Mutating a minibinder against a bacterial chemotaxis sensor

The target is a methyl-accepting chemotaxis sensor protein from Bdellovibrionota.

Target sequence: MNVKKMLVASVLGLSFINVSAADCTKEQAKESVEKMCGLIASKGKGALAEIGKYRFCGSNYVWIQDKDVKMVLHPIKRRLNGKSLKANKDENGKALFVEFDKMAKSAAAGGWVDYVWAKPGAEKATPKVSYVKVCGGDLGWIAGAGVWK

Starting binder sequence: DEEQEELREMVEDDIREYTLVMQEYKNNPEALRELYRKFRRVLIRRSRRLRPRTKNRLLRQLRRNFLRILAQ

Predicted structure:
Amino acid sequence: MNVKKMLVASVLGLSFINVSAADCTKEQAKESVEKMCGLIASKGKGALAEIGKYRFCGSNYVWIQDKDVKMVLHPIKRRLNGKSLKANKDENGKALFVEFDKMAKSAAAGGWVDYVWAKPGAEKATPKVSYVKVCGGDLGWIAGAGVWK
Amino acid sequence: DEEQEELREMVEDDIREYTLVMQEYKNNPEALRELYRKFRRVLIRRSRRLRPRTKNRLLRQLRRNFLRILAQ
Repeated sequence: MNVKKMLVASVLGLSFINVSAADCTKEQAKESVEKMCGLIASKGKGALAEIGKYRFCGSNYVWIQDKDVKMVLHPIKRRLNGKSLKANKDENGKALFVEFDKMAKSAAAGGWVDYVWAKPGAEKATPKVSYVKVCGGDLGWIAGAGVWK
Repeated sequence: DEEQEELREMVEDDIREYTLVMQEYKNNPEALRELYRKFRRVLIRRSRRLRPRTKNRLLRQLRRNFLRILAQ
């Protein structure tokens, strides 16, 4: 808090003090997952190029993991693509991708998972909540998107 | 080797993330310059175990991305 406020005041002057970037909402994340799941249902694997470029609310993104908890597409952390995510944990020790899989499969409408993750460009993981669901079509892919609290 | 490749991929992800954030400030050159300075310092620290030629190439990539955004 104070470090960001000091940086804004010291570098950008008064016009940027207390800048409230438009807050991203859980509804925006859910709508984004639904939209990307729609692309998957209609285009299958052909949707990946568009999903990889898709952003909402600034730099927020949608990722895709497969039915076996392997990353299909993370548009930001591309080193994860193609890897099993079962062993990955957030800074609090939560097996976040296993929890995404479990939540998405628990109901057709999917659900929400709380965890910690770094915003693009940030070093520190901070609280994030993501909507996850199994997309339609034959692939069994899970789409997820979230917002930082 | 495998450690170098993993480090390189991590730094490439960092550059992609920093570039996304810098793009959000394309209309504020002073904020953009300050962000670039910050991101460069962080990247130097995170890339210290990379071979020098790889490290320097990646730092040049961050600079090129910054200059492209600044020229928009």

All structures and mutation effects here are computed, not measured in the laboratory.

Trial 1. Q: What does p.Glu24Lys do in the binder's first helix? A: It is expected to hurt. Glu24 hydrogen-bonds to target Ser59, whereas the lysine variant cannot be placed reliably on the target. A positive charge may be unwelcome on this lysine- and arginine-rich surface. The starting design remains the running best.

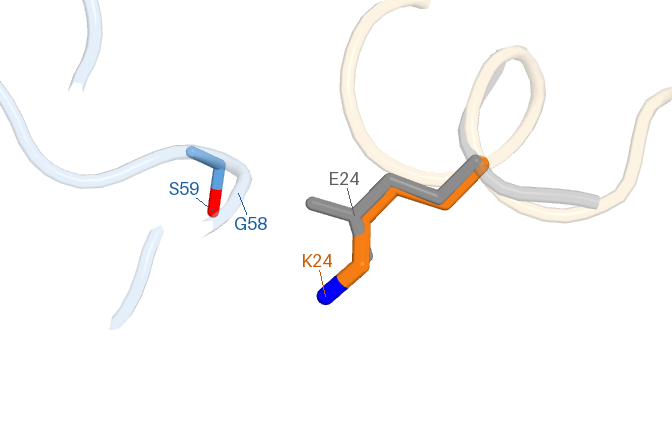
Close-up of p.Glu24Lys, with the old side chain gray, the new one orange, and target Gly58 and Ser59 blue. Dashes in these pictures mark polar contacts in a single prediction; a bond that most other predictions lack is treated as absent in the text.

Trial 2. Q: How does p.Asn28Tyr, in a binder loop, fare? A: It underperforms in silico and is dropped. Asn28 has no consistent contact with the target, yet the bulky aromatic replacement leaves the binding arrangement uncertain. The contacts do not explain why.

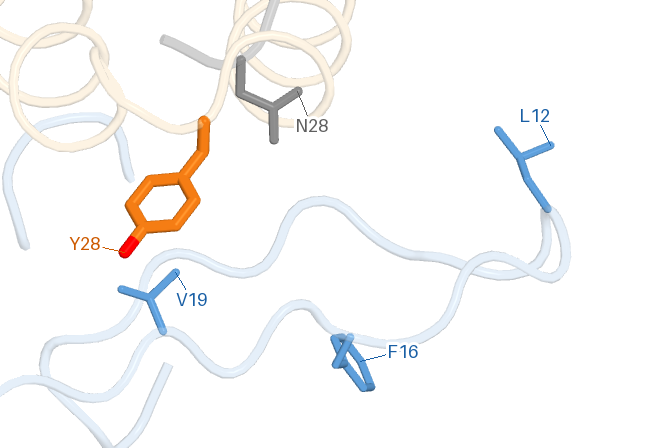
The p.Asn28Tyr site with target Leu12, Phe16 and Val19.

Trial 3. Q: What follows from p.Glu34Asp in the binder's second helix? A: The prediction is essentially unchanged. Neither acid engages the target consistently, so shortening the side chain probably has little to disturb. Glu34 stays.

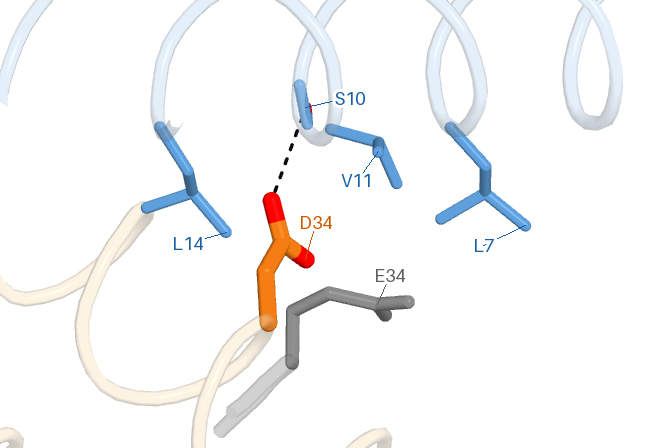
Mutation p.Glu34Asp with target Leu7, Ser10, Val11 and Leu14.

Trial 4. Q: What is the effect of p.Met10Asp in the first helix? A: It outperforms the starting design by a wide margin in silico and becomes the running best. Met10 only grazes target Arg79, while Asp10 rests against it and forms a salt bridge. The binder shifts: its Asp14 pairs with target Lys77, and its Tyr18 and Val21 meet target Pro120. Binder Asp13 gives up its bridge to Arg79, and Glu17 loses packing on target Lys77 and a hydrogen bond to the Gly121 backbone. The new charge pairing and nonpolar contact plausibly outweigh those losses.

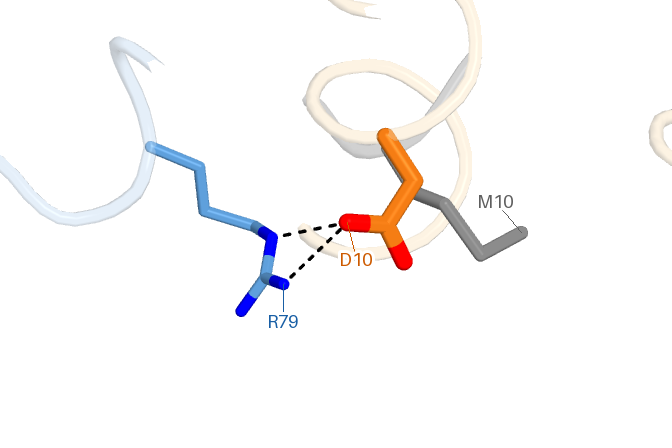
Mutation p.Met10Asp with target Arg79.

Trial 5. Q: How does p.Glu24Gln compare with the running best? A: The two come out about level, and Glu24 is retained. Glutamate touches target Gly58 and Ser59 and hydrogen-bonds to the latter; glutamine keeps only the Gly58 contact. Those bonds and the negative charge therefore seem dispensable, although lysine is poorly tolerated here.

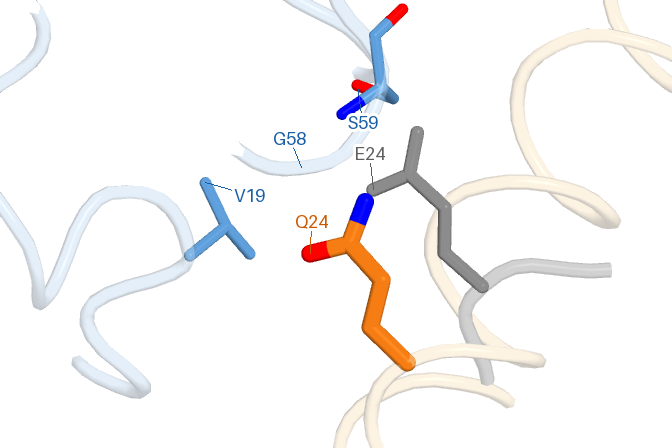
The p.Glu24Gln site with target Val19, Gly58 and Ser59.

Trial 6. Q: What does p.Val42Leu do in the second helix? A: It is expected to hurt greatly, so valine stays. Val42 lies against target Gly121, whereas leucine meets Glu123 instead. Binder Glu17 gains contact with target Lys77, but Asp14 loses its salt bridge there, and binder Tyr18 and Phe39 leave target Pro120. The longer side chain may disturb the fit around this target loop.

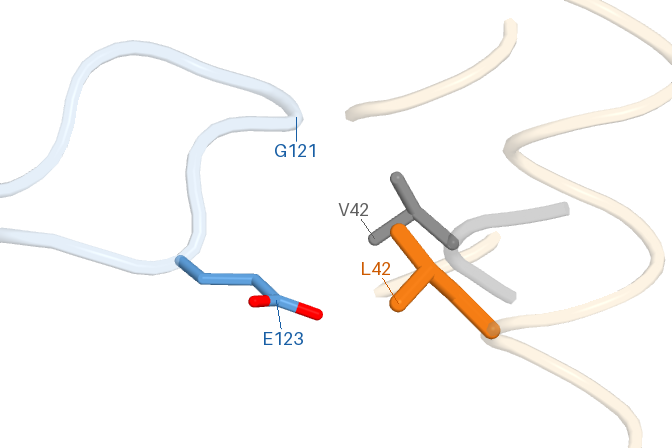
Mutation p.Val42Leu with target Gly121 and Glu123.

Trial 7. Q: What comes of p.Glu34Arg + p.Arg46Lys, both in the second helix? A: The pair is expected to help, and both mutations enter the running best. Arg34 brushes target Phe16, where Glu34 had no stable partner, and position 46 makes no steady contact before or after. So little contact hardly explains the gain, and neither mutation can be credited alone.

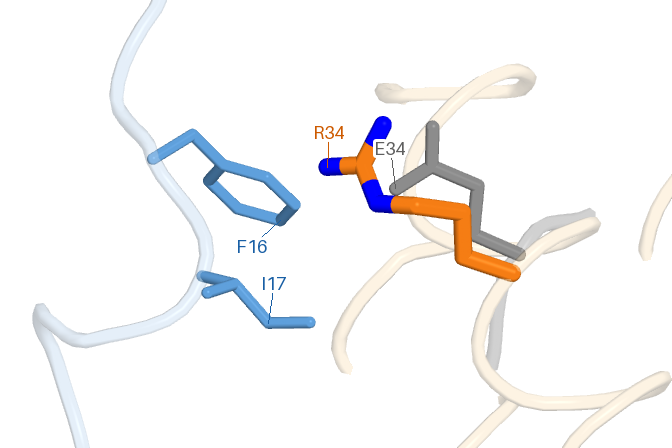
Close-up of p.Glu34Arg with target Phe16 and Ile17.

Trial 8. Q: How does p.Leu20Glu, in the first helix, fare? A: In silico it outperforms the running best, which it replaces. Leu20 only skims target Arg55, Ser59 and Ile76, while Glu20 forms a salt bridge with Arg55. An acid probably makes better use of that basic neighbour. Binder Asp10 also pairs with target Lys77, and Val42 reaches target Glu123, although hydrogen bonds from binder Arg16 to the Ile76 backbone and from Glu24 to the Ser59 side chain disappear.

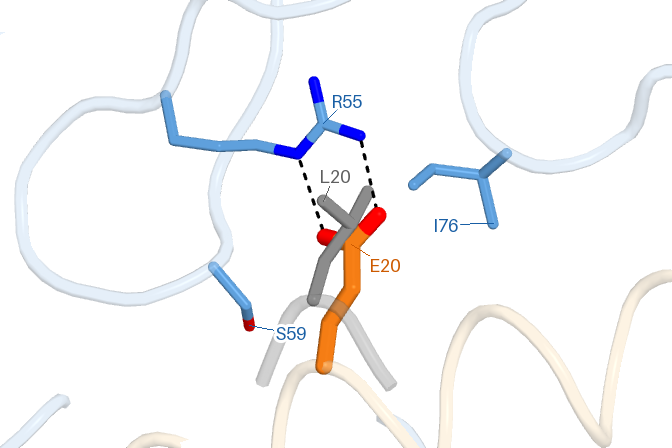
Mutation p.Leu20Glu with target Arg55, Ser59 and Ile76.

Trial 9. Q: What happens with p.Glu9Ala + p.Asp10Glu in the first helix? A: The pair underperforms badly in silico and is discarded. Position 9 is marginal to the interface either way. Glu10 still touches target Arg79 but lacks aspartate's salt bridges to Lys77 and Arg79. The binder moves, its Glu17 pairing with Lys77 and its Tyr18 leaving target Pro120. Acid length at position 10 may matter, though this trial does not isolate it.

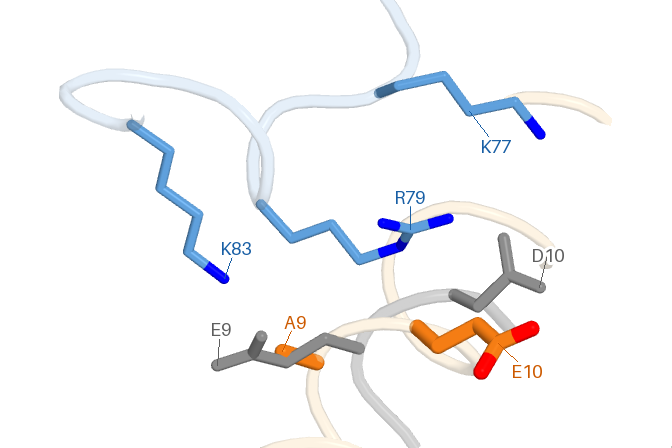
Mutations p.Glu9Ala + p.Asp10Glu with target Lys77, Arg79 and Lys83.

Trial 10. Q: What is the effect of p.Val21Ala in the first helix? A: It is expected to hurt, and Val21 is kept. Both residues touch target Pro120, but alanine presumably covers less of the ring. Binder Asp10 also loses its bridge to target Lys77, and new polar contacts from binder Arg16, Glu17 and Glu24 apparently fail to compensate.

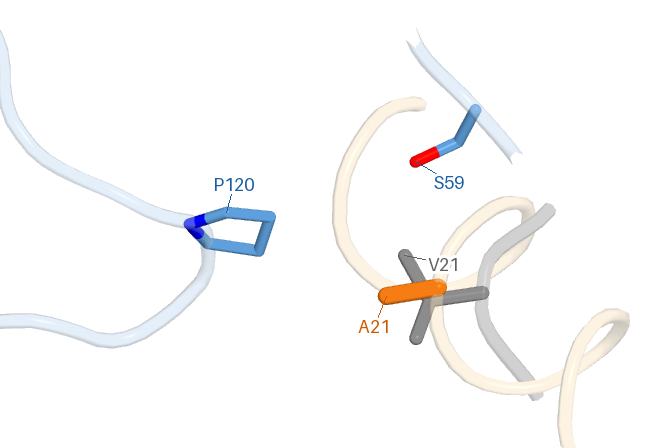
The p.Val21Ala site with target Ser59 and Pro120.

Trial 11. Q: How does p.Phe39Tyr + p.Ile44Arg, in the second helix, compare? A: It makes no appreciable computed difference and is not adopted. Either aromatic ring at position 39 lies against target Gly121, and neither residue at 44 holds a target contact. Binder Lys38 loses touch with Gly121 at no evident net cost.

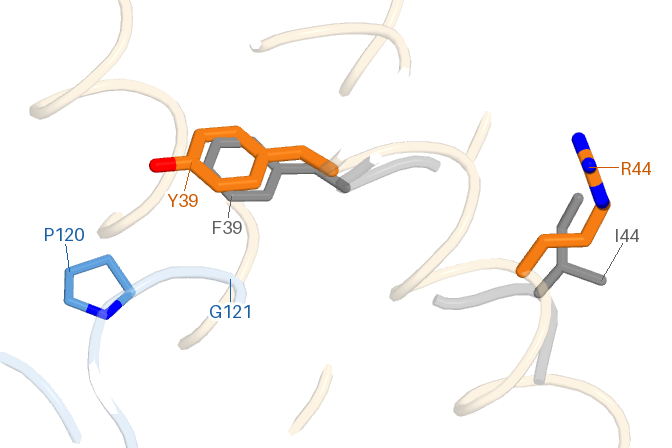
Mutations p.Phe39Tyr + p.Ile44Arg with target Pro120 and Gly121.

Trial 12. Q: What does p.Val42Glu do? A: This mutation is expected to hurt severely and is left behind. Valine sits against target Gly121 and Glu123, whereas glutamate yields no trustworthy model of the complex. Repulsion from Glu123 could add to the difficulty of fitting a longer side chain here.

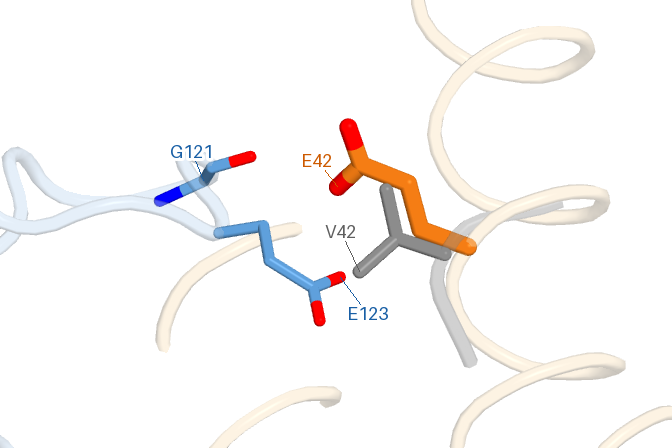
Close-up of p.Val42Glu with target Gly121 and Glu123.

Trial 13. Q: What follows from p.Glu9Asp + p.Val42Tyr, one in each helix? A: Together they underperform in silico, so the running best stands. Asp9 keeps a glancing contact with target Arg79 but not Lys83, and Tyr42 meets target Gly121 and Glu123 as valine does. Binder Tyr18 and Phe39 gain contacts with that loop, while Asp10 loses its bridge to target Lys77. That loss may contribute, but the two mutations' effects cannot be separated.

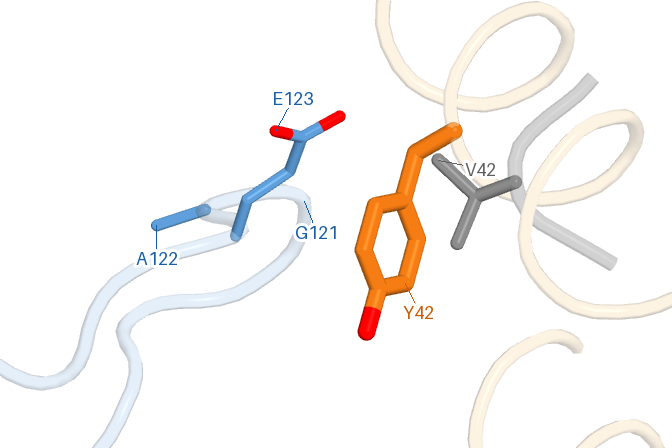
Mutation p.Val42Tyr with target Gly121, Ala122 and Glu123.

Trial 14. Q: How does p.Asp13Val, in the first helix, fare? A: It underperforms sharply in silico, and Asp13 stays. Aspartate nestles against target Ile76, Lys77 and Arg78 and hydrogen-bonds to the backbone of Arg78 and Arg79. Valine's side chain cannot accept such bonds, which may be why no dependable binding arrangement emerges.

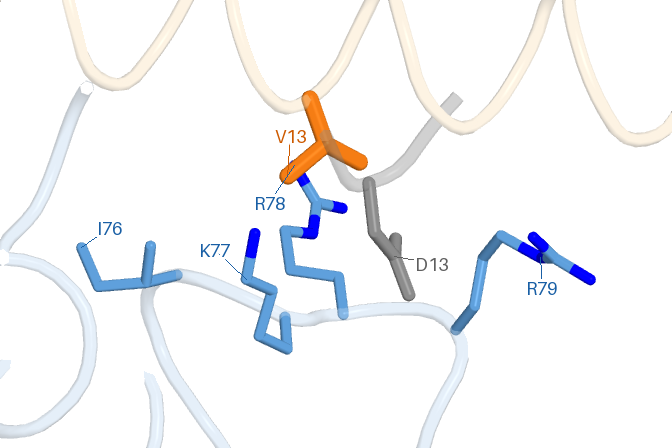
The p.Asp13Val site with target Ile76, Lys77, Arg78 and Arg79.

Trial 15. Q: What comes of p.Asp13Glu + p.Glu20Lys? A: The combination is expected to hurt greatly and is dropped. Where Asp13 held the target backbone and Glu20 paired with target Arg55, the variant has no reliable placement. A longer acid may miss the backbone, and lysine may repel Arg55; either or both could be responsible.

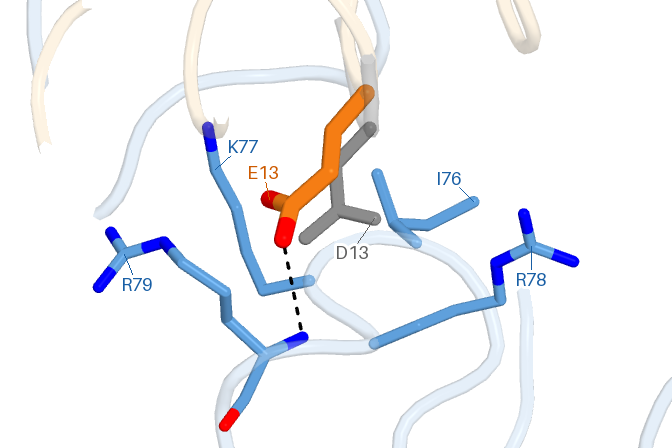
Close-up of p.Asp13Glu with target Ile76, Lys77, Arg78 and Arg79.

Trial 16. Q: What happens with p.Val42Gln + p.Arg51Asn, in the second helix and a loop? A: In silico the pair falls far below the running best and is not kept. Gln42 trades valine's packing on target Gly121 for a backbone hydrogen bond and still touches Glu123; position 51 has no steady partner either way. The binder shifts, gaining polar contacts through its Glu17 and Glu24, while its Asp10, Asp13 and Tyr18 lose contacts with target Lys77, Arg78 and Pro120, respectively. This rearrangement may explain the drop, but neither mutation is tested alone.

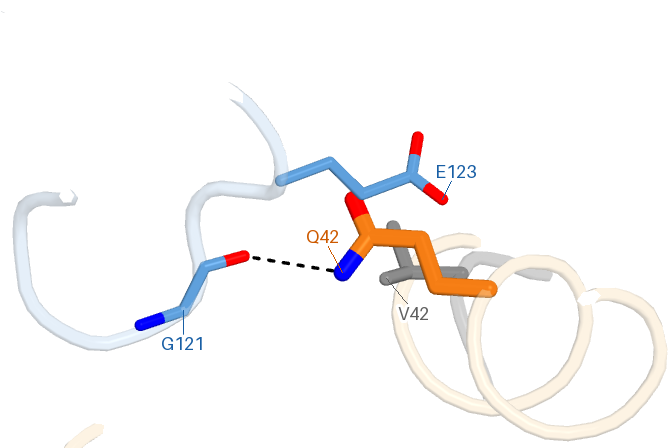
Mutation p.Val42Gln with target Gly121 and Glu123.

The overall best is the design from trial 8, carrying p.Met10Asp + p.Leu20Glu + p.Glu34Arg + p.Arg46Lys. It far outperforms the start in silico, and its interface is predicted with confidence.

Final binder sequence: DEEQEELREDVEDDIREYTEVMQEYKNNPEALRRLYRKFRRVLIRKSRRLRPRTKNRLLRQLRRNFLRILAQ

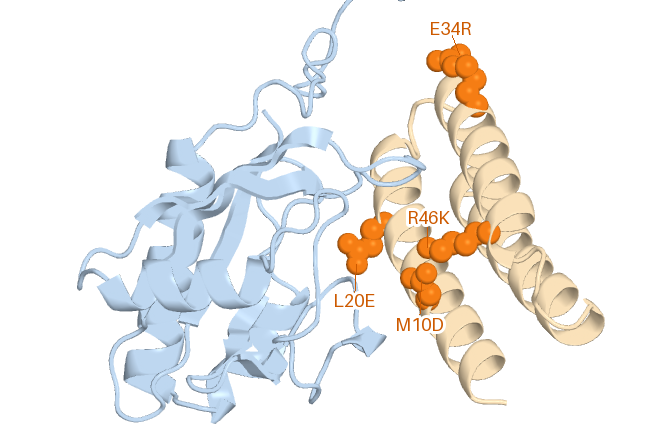
The whole final complex, with the target pale blue, the binder pale orange, and side chains that differ from the start as orange spheres.

The predictions favor an acidic first helix facing the target's basic residues. Binder Asp10 pairs with target Lys77 and Arg79, Asp14 with Lys77, and Glu20 with Arg55, while Asp13 hydrogen-bonds to the backbone of Arg78 and Arg79. Around target Pro120 and Gly121, they favor close nonpolar contact from binder Tyr18, Val21, Val42 and an aromatic ring at 39, with binder Arg45 pairing with target Glu123 nearby. Binder Arg34 and Lys46 are favored together, for unclear reasons, and position 24 accepts glutamate or glutamine.

In the binder, the predictions argue against valine at 13, alanine at 21, lysine at 24 and tyrosine at 28. Every variant with a larger residue at 42 underperforms, although only leucine and glutamate are tried alone. Lengthening Asp10 or Asp13 to glutamate, or reversing the charge at 20, also looks risky, on the evidence of paired mutations only.